Nanobody substitutions against a Cellulomonas PIN domain-containing protein

The target, a PIN domain-containing protein from Cellulomonas: MNEHRYLLDANVLTRLTADQRASAFVSARCRVTAEVMNEVRGLPDRSVIARIELSTDARTLGRLREVMASVVPGDQSLVDLYRNKGCADPVIVAAALAAEDGQDQLWQTQWHIVSDDKAVRAMASTFGISWISRRDLVALIEEGDLARSPSVGDRHDFAAGP

The starting nanobody, numbered sequentially along its chain: QVQLVESVGGLVQPGDSLRLSCAASGPTSLIRNMAWFRQVPGKEREFVSHISDIGFTDYADSVEGRFTISRDSAKRTVYLQMNTLAPEDTAAYYCAASPPGRGGNDAPKFYASWGQGTLVTVSS

Folding the sequences together gives this model.
Amino acid sequence: MNEHRYLLDANVLTRLTADQRASAFVSARCRVTAEVMNEVRGLPDRSVIARIELSTDARTLGRLREVMASVVPGDQSLVDLYRNKGCADPVIVAAALAAEDGQDQLWQTQWHIVSDDKAVRAMASTFGISWISRRDLVALIEEGDLARSPSVGDRHDFAAGP
Amino acid sequence: QVQLVESVGGLVQPGDSLRLSCAASGPTSLIRNMAWFRQVPGKEREFVSHISDIGFTDYADSVEGRFTISRDSAKRTVYLQMNTLAPEDTAAYYCAASPPGRGGNDAPKFYASWGQGTLVTVSS
């Protein structure tokens, strides 16, 4: 019943190796927003990442208004934030909120933002969105690669090696 | 319906270590993540450490490297190992638990269950 999914910020995504970005774990469990896709447009293997892009839908846009309103606008305005196209920090939090909003109550997926950035983490915490580090994600990728090897036939022949 | 009971705290000297425990009772399905917070009189509760149901840990900057959170295999008891204690660590320490679903790591408003608190005093 409880499933874990991961939204990667651009810095985390670029710090993975190409093999990690192409891994079965990332393909199945990780997503990126359109804004993150734009920030990483220079990556040579961008087409692999395009397959895990999460569509921006009306629910995400609705949540983005809430997240943007929570930014202390002191000397800032929505015009200043809008000028900064590809401002991925608020959008990644909004996308996680929207993803959790659309869930069936019987099937709960917990979304985690993967970020080492303290400002991203603080914003996520304000809205009750969990976060993990890049190092935690790499550990999950490595565990997933090992787990992906075994099948019934392969397990008998040593599919569980290091 | 989740109840949390902290171990007895204590009075210690600077540089000492102390280990707190917190035992949860009630339905296991309502206990997902567990955390420690602390409070100095007259101040808001401050995040100390968090451990998720899948073993991810986080620490406040003020305690990272000195404190270690852990959880038993049944995921019903959480521990806080506090090393190199300083007078600044003097506070009431509270155990907290969150149910399944949405939860911020360090945000107290997303924790549904709280212990009564246990006093840790680090004398000068």
């Amino acid at each position: 019943m409880n499933e874990h999914r991961y939204l990667l910020d651009a810095n985390v995504l670029t710090r993975l190796t190409a093999d990690q970005r192409a891994s079965a774990f990332v393909s199945a469990r990780c997503r990126v927003t359109a804004e993150v896709m734009n920030e990483v447009r220079g990556l040579p293997d961008r087409s692999v990442i395009a397959r895990i892009e999460l569509s921006t839908d009306a629910r995400t846009l609705g949540r983005l208004r809430e997240v943007m309103a929570s930014v202390v606008p002191g000397d800032q305005s929505l015009v200043d934030l809008y000028r900064n196209k590809g401002c991925a920090d608020p959008v990644i939090v909004a996308a996680a909120l929207a993803a959790e909003d659309g869930q069936d109550q019987l099937w709960q997926t917990q979304w985690h933002i993967v970020s080492d950035d303290k400002a991203v983490r603080a914003m996520a915490s304000t809205f009750g969105i969990s976060w993990i580090s890049r190092r935690d994600l790499v550990a999950l990728i490595e565990e997933g690669d090992l787990a992906r090897s075994p099948s019934v036939g392969d397990r008998h022949d040593f599919a569980a090696g290091p | 319906q989740v109840q949390l009971v902290e171990s007895v705290g204590g009075l210690v000297q600077p540089g000492d270590s102390l280990r707190l425990s917190c035992a949860a009772s009630g339905p296991t399905s309502l206990i997902r993540n567990m955390a420690w917070f602390r409070q100095v009189p007259g101040k808001e509760r401050e995040f100390v450490s968090h451990i998720s149901d899948i073993g991810f840990t986080d620490y406040a900057d003020s305690v990272e490297g000195r404190f270690t959170i852990s959880r038993d295999s049944a995921k019903r008891t959480v521990y806080l190992q506090m090393n190199t204690l300083a007078p600044e660590d003097t506070a009431a320490y509270y155990c907290a638990a969150s149910p399944p679903g949405r939860g911020g790591n360090d945000a107290p408003k997303f924790y549904a269950s709280w212990g009564q608190g246990t006093l840790v005093t680090v004398s000068s």

Every structure and binding outcome here was predicted from a modeled interface, not measured.

The first variant was F56L's pairing with a second change, F56->L/N105->S. The binder's F56, in CDR2, lay against target I132, D136 and L140, while its N105, in CDR3, hydrogen-bonded to target S130 and the W131 backbone. The prediction was a far worse binder. No reliable placement emerged, and neither substitution could be blamed alone.

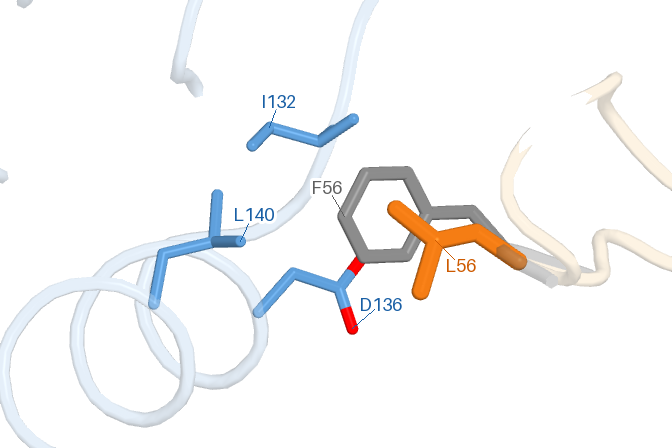
F56->L overlaid on the earlier pose near target I132, D136 and L140, with the old side chain gray, the new orange and target residues blue. These views use one predicted model apiece and draw its polar contacts as dashes; some don't hold up in repeat predictions, and the text doesn't count them.

Introducing F56->I alone, at that same largely hydrophobic patch, raised the predicted affinity. Isoleucine retained contact with target I132 and D136, and its compact, branched shape may have fitted better than the ring. This became the best design so far.

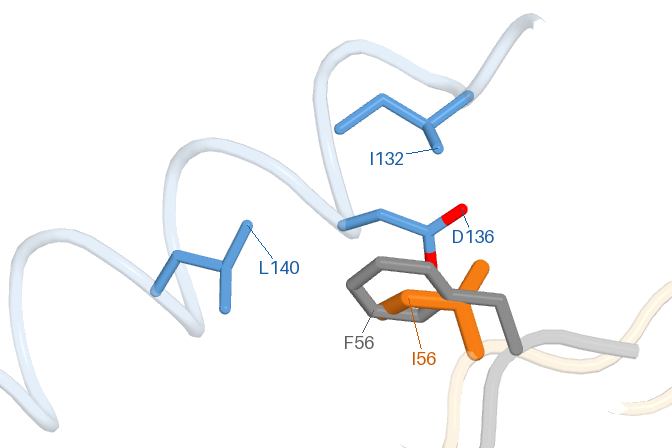
F56->I beside target I132, D136 and L140.

A107->R, at a CDR3 alanine that grazed target S125, was likely a large setback. The modeled complex was too uncertain to show why, and alanine stayed.

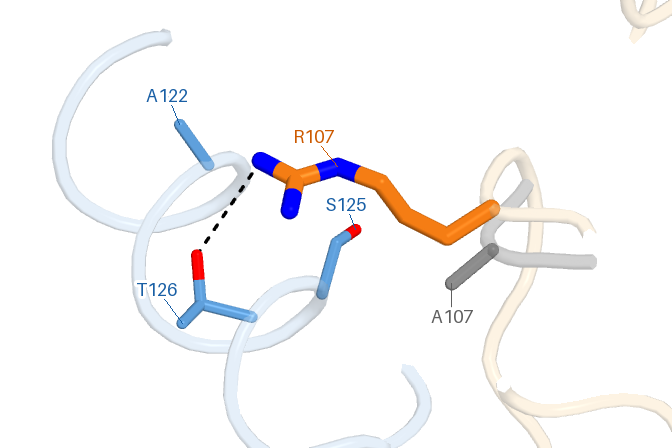
A107->R near target A122, S125 and T126.

In CDR2, S52->L/D58->Y replaced a serine with no consistent contact and an aspartate resting on target W131. The pair improved predicted binding and was carried forward. The new leucine brushed target H112, S130, W131 and I132, and the tyrosine lay against W131, plausibly a better partner for an indole than a carboxylate was. Binder D53 and I54 also gained contacts with target H4 and Y6, respectively.

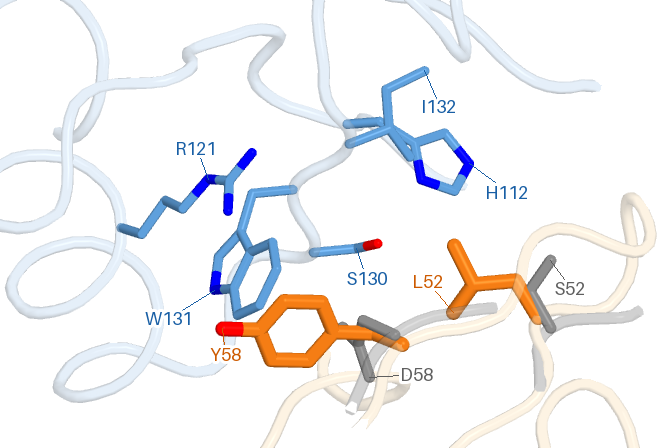
S52->L/D58->Y with target H112, S130, W131 and I132.

Y58->T put a small polar residue where the tyrosine met target W131: probably a worse binder. Threonine still reached the tryptophan but presumably covered less of it, and binder F110 lost touch with target T126. Tyrosine stayed.

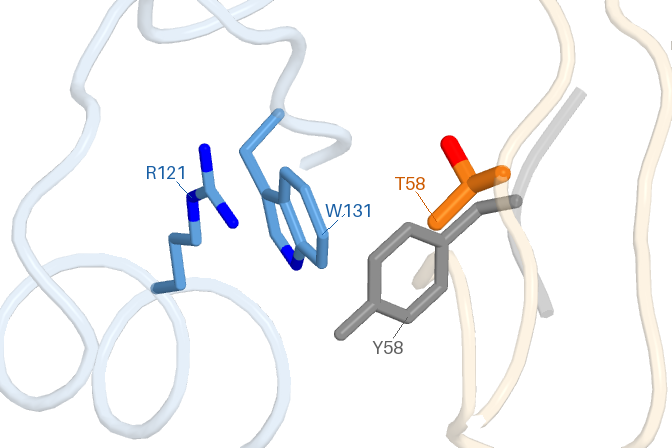
Y58->T beside target R121 and W131.

I56->M/D106->K changed the isoleucine on target I132, D136 and L140, and the CDR3 aspartate hydrogen-bonded to target S125. Introducing the pair sharply lowered predicted affinity, and left no dependable arrangement to inspect. The charge reversal may have cost the hydrogen bond, though methionine could also have contributed.

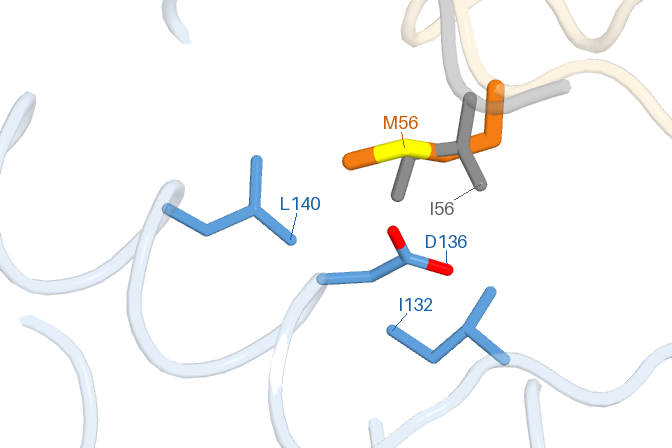
I56->M beside target I132, D136 and L140.

G104->K/D106->R replaced a CDR3 glycine skimming target S130, along with the same aspartate at target S125. It was likely a major setback. The binder again had no settled position; perhaps long cationic side chains crowded this stretch of loop. Neither substitution was kept.

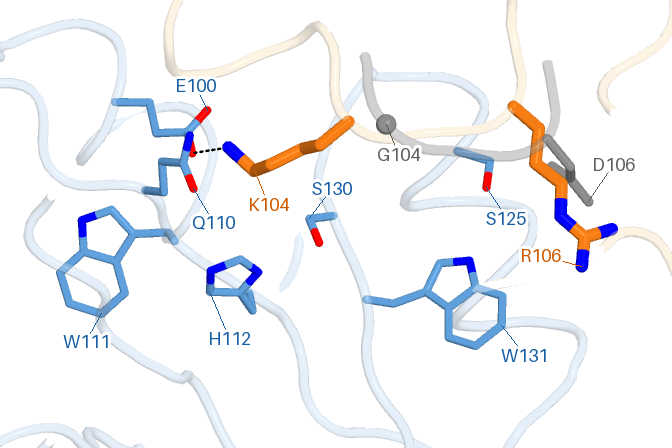
G104->K/D106->R near target E100, H112, S125 and S130.

Next came Y58->D, which restored the original residue opposite target W131 and worsened predicted binding. Aspartate still touched the tryptophan, but binder R32 and D53 lost their contacts with target N2 and H4. Because the binder's L52 remained, this reversion suggested that tyrosine helped in its own right.

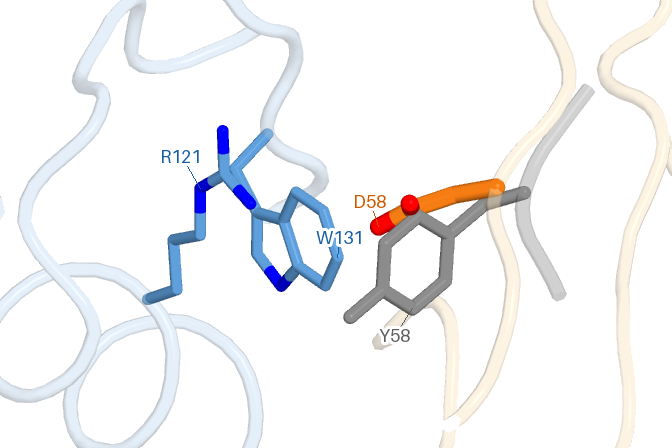
Y58->D beside target R121 and W131.

Y58->I/G101->S exchanged the tyrosine on target W131 and a CDR3 glycine lightly touching target E100, Q108 and Q110. The result was probably a weaker binder. Isoleucine reached target W131 and I132, while serine only grazed Q108. Despite gains elsewhere, binder G103 lost its backbone hydrogen bond to target G128, and contacts with target Y6 and T126 dropped away, losses that may have mattered more.

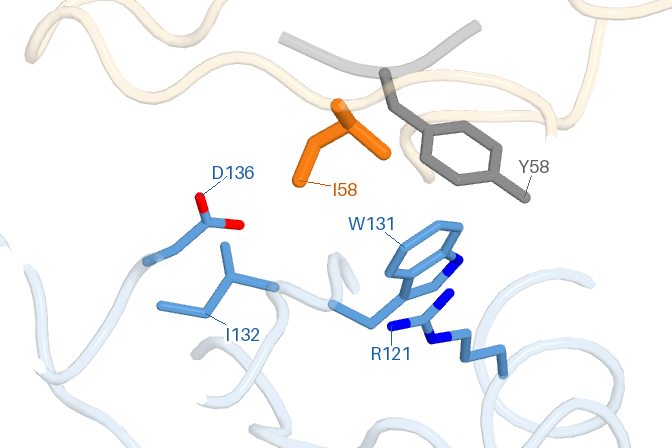
Y58->I near target R121, W131 and I132.

Y58->M/R102->N removed that tyrosine from target W131 along with a CDR3 arginine, which formed a salt bridge with target D101 and lay against G128, close to the like-charged R63. Introducing both greatly reduced computed affinity. No trustworthy complex resulted. Since the other replacements at 58 were less damaging, the missing salt bridge was a reasonable but unproven suspect.

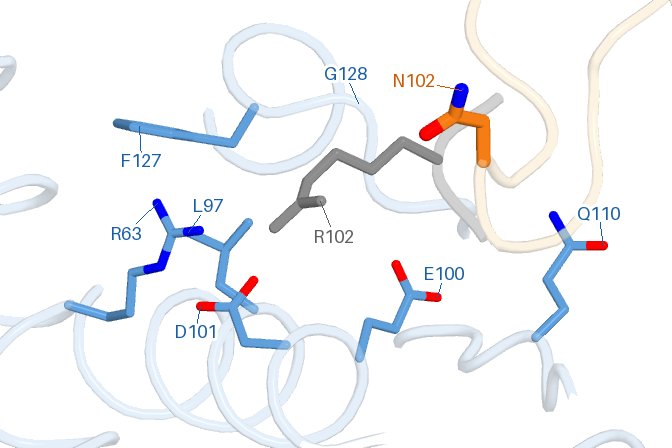
R102->N overlaid on the earlier pose near target R63, E100, D101 and G128.

F110->L, where the CDR3 ring spanned target T126, F127 and G128, was predicted to be a severe setback. Leucine held only G128, binder G103 lost its backbone bond to that residue, and binder D53 slipped from target H4. The broad ring probably helped seat the loop.

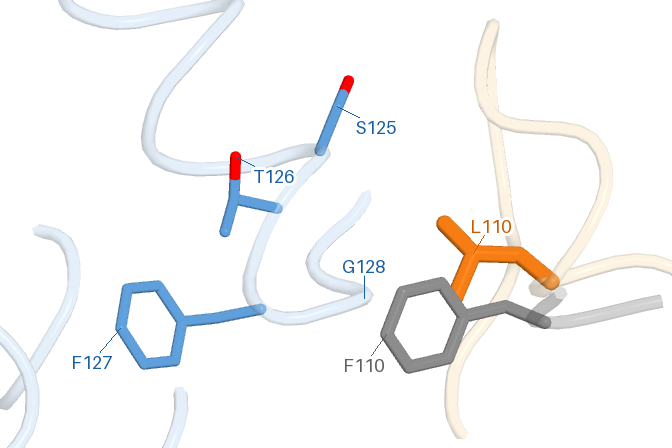
F110->L beside target T126, F127 and G128.

Then came R32->D/N105->F, at a CDR1 arginine touching target N2 and an asparagine that by now rested on target S125. It made predicted binding much worse. Without a credible placement, the effects of charge reversal and added bulk could not be separated.

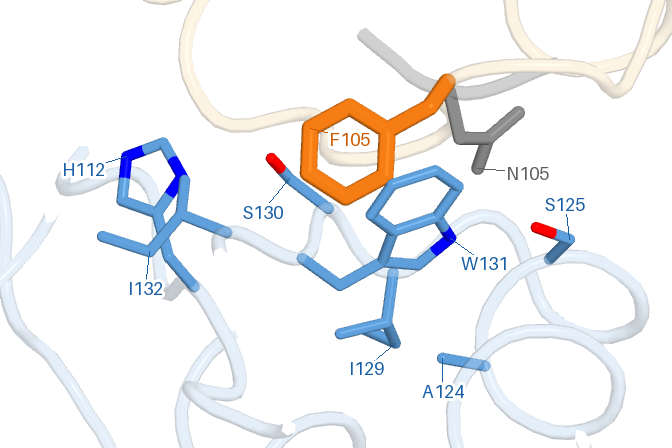
N105->F overlaid on the earlier pose near target S125, S130 and W131.

I56->R brought a charge to the site facing target I132, D136 and L140: probably a poorer binder. Arginine formed salt bridges with target D136 and E143 but gave up I132 and L140, and binder D53 lost its packing against target H4. The ion pairs apparently did not repay the lost hydrophobic contact.

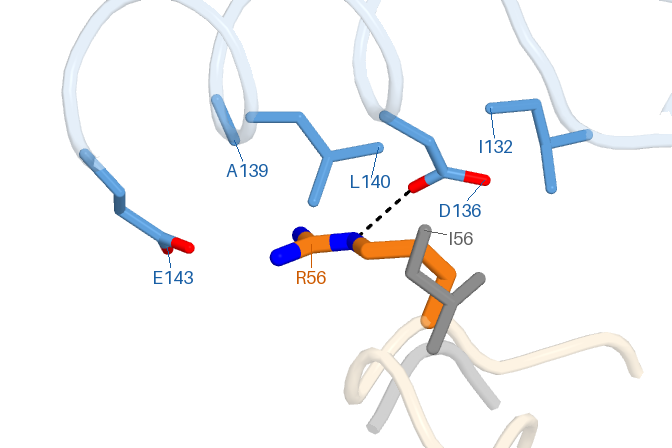
I56->R with target I132, D136, L140 and E143.

G101->L/G104->F enlarged the glycines that skimmed target E100, Q108 and Q110, and target S130, respectively. Introducing them lowered expected affinity steeply. Leucine settled against target E100 and Q108, and phenylalanine against I129, S130 and W131, yet the backbone bond from binder G103 to target G128 disappeared. The glycines may have permitted a loop shape worth more than the added packing.

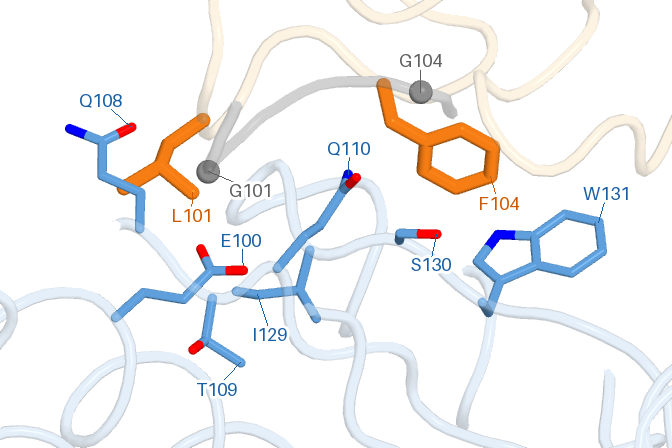
G101->L/G104->F with target E100, Q108, I129, S130 and W131.

D53->E/A107->R lengthened a CDR2 aspartate that hydrogen-bonded to target N2 and touched H4, and replaced the alanine grazing target S125. It was likely an improvement, and was kept. Glutamate hydrogen-bonded to both N2 and H4 of the target, perhaps through its longer reach. Arginine lay on target S125 and bonded to T126, while binder N105 gained a bond to the target's S125 backbone. A107->R had fared very badly alone, so its effect seemed to depend on E53, the intervening CDR2 substitutions, or both.

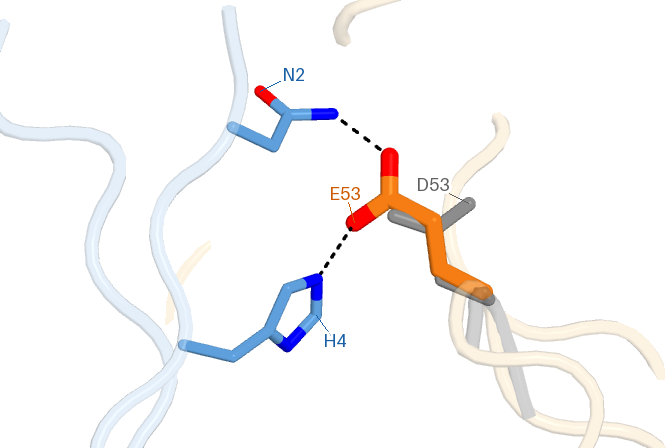
D53->E beside target N2 and H4.

The best design overall carried S52->L/D53->E/F56->I/D58->Y/A107->R and was predicted to bind far better than the start, with a confidently modeled interface: QVQLVESVGGLVQPGDSLRLSCAASGPTSLIRNMAWFRQVPGKEREFVSHILEIGITYYADSVEGRFTISRDSAKRTVYLQMNTLAPEDTAAYYCAASPPGRGGNDRPKFYASWGQGTLVTVSS

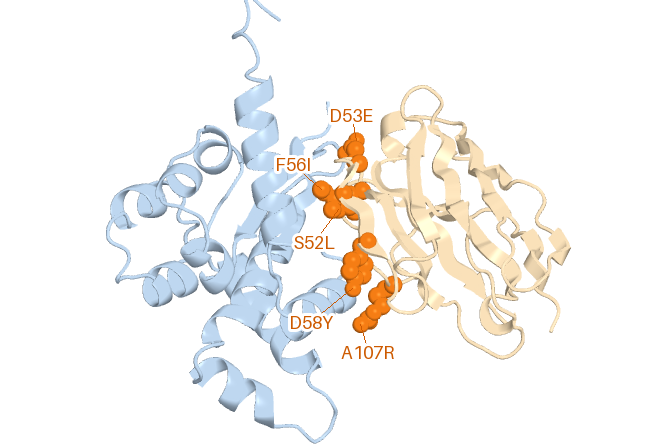
The final complex, with the target pale blue, the binder pale orange and side chains differing from the start as orange spheres.

Against this target, the predictions favored a CDR2 with a compact hydrophobic residue at 56 against target I132, and tyrosine at 58 against target W131. Toward the target's N-terminus, they favored a design with glutamate at 53 bonding to N2 and H4, though that benefit was never separated from arginine at 107. In CDR3, they favored an aromatic ring at 110 over target T126 to G128, arginine at 102 by target E100 and D101, and small polar residues at 105 and 106 by target S125. Glycines at 101 and 104 appeared to support the binder's G103 backbone bond. Of these CDR3 preferences, only the ring was tested alone. The predictions disfavored shrinking the side chains at 58 or 110, trading hydrophobic contact at 56 for salt bridges, and variants that enlarged the CDR3 glycines or put a positive charge at 106.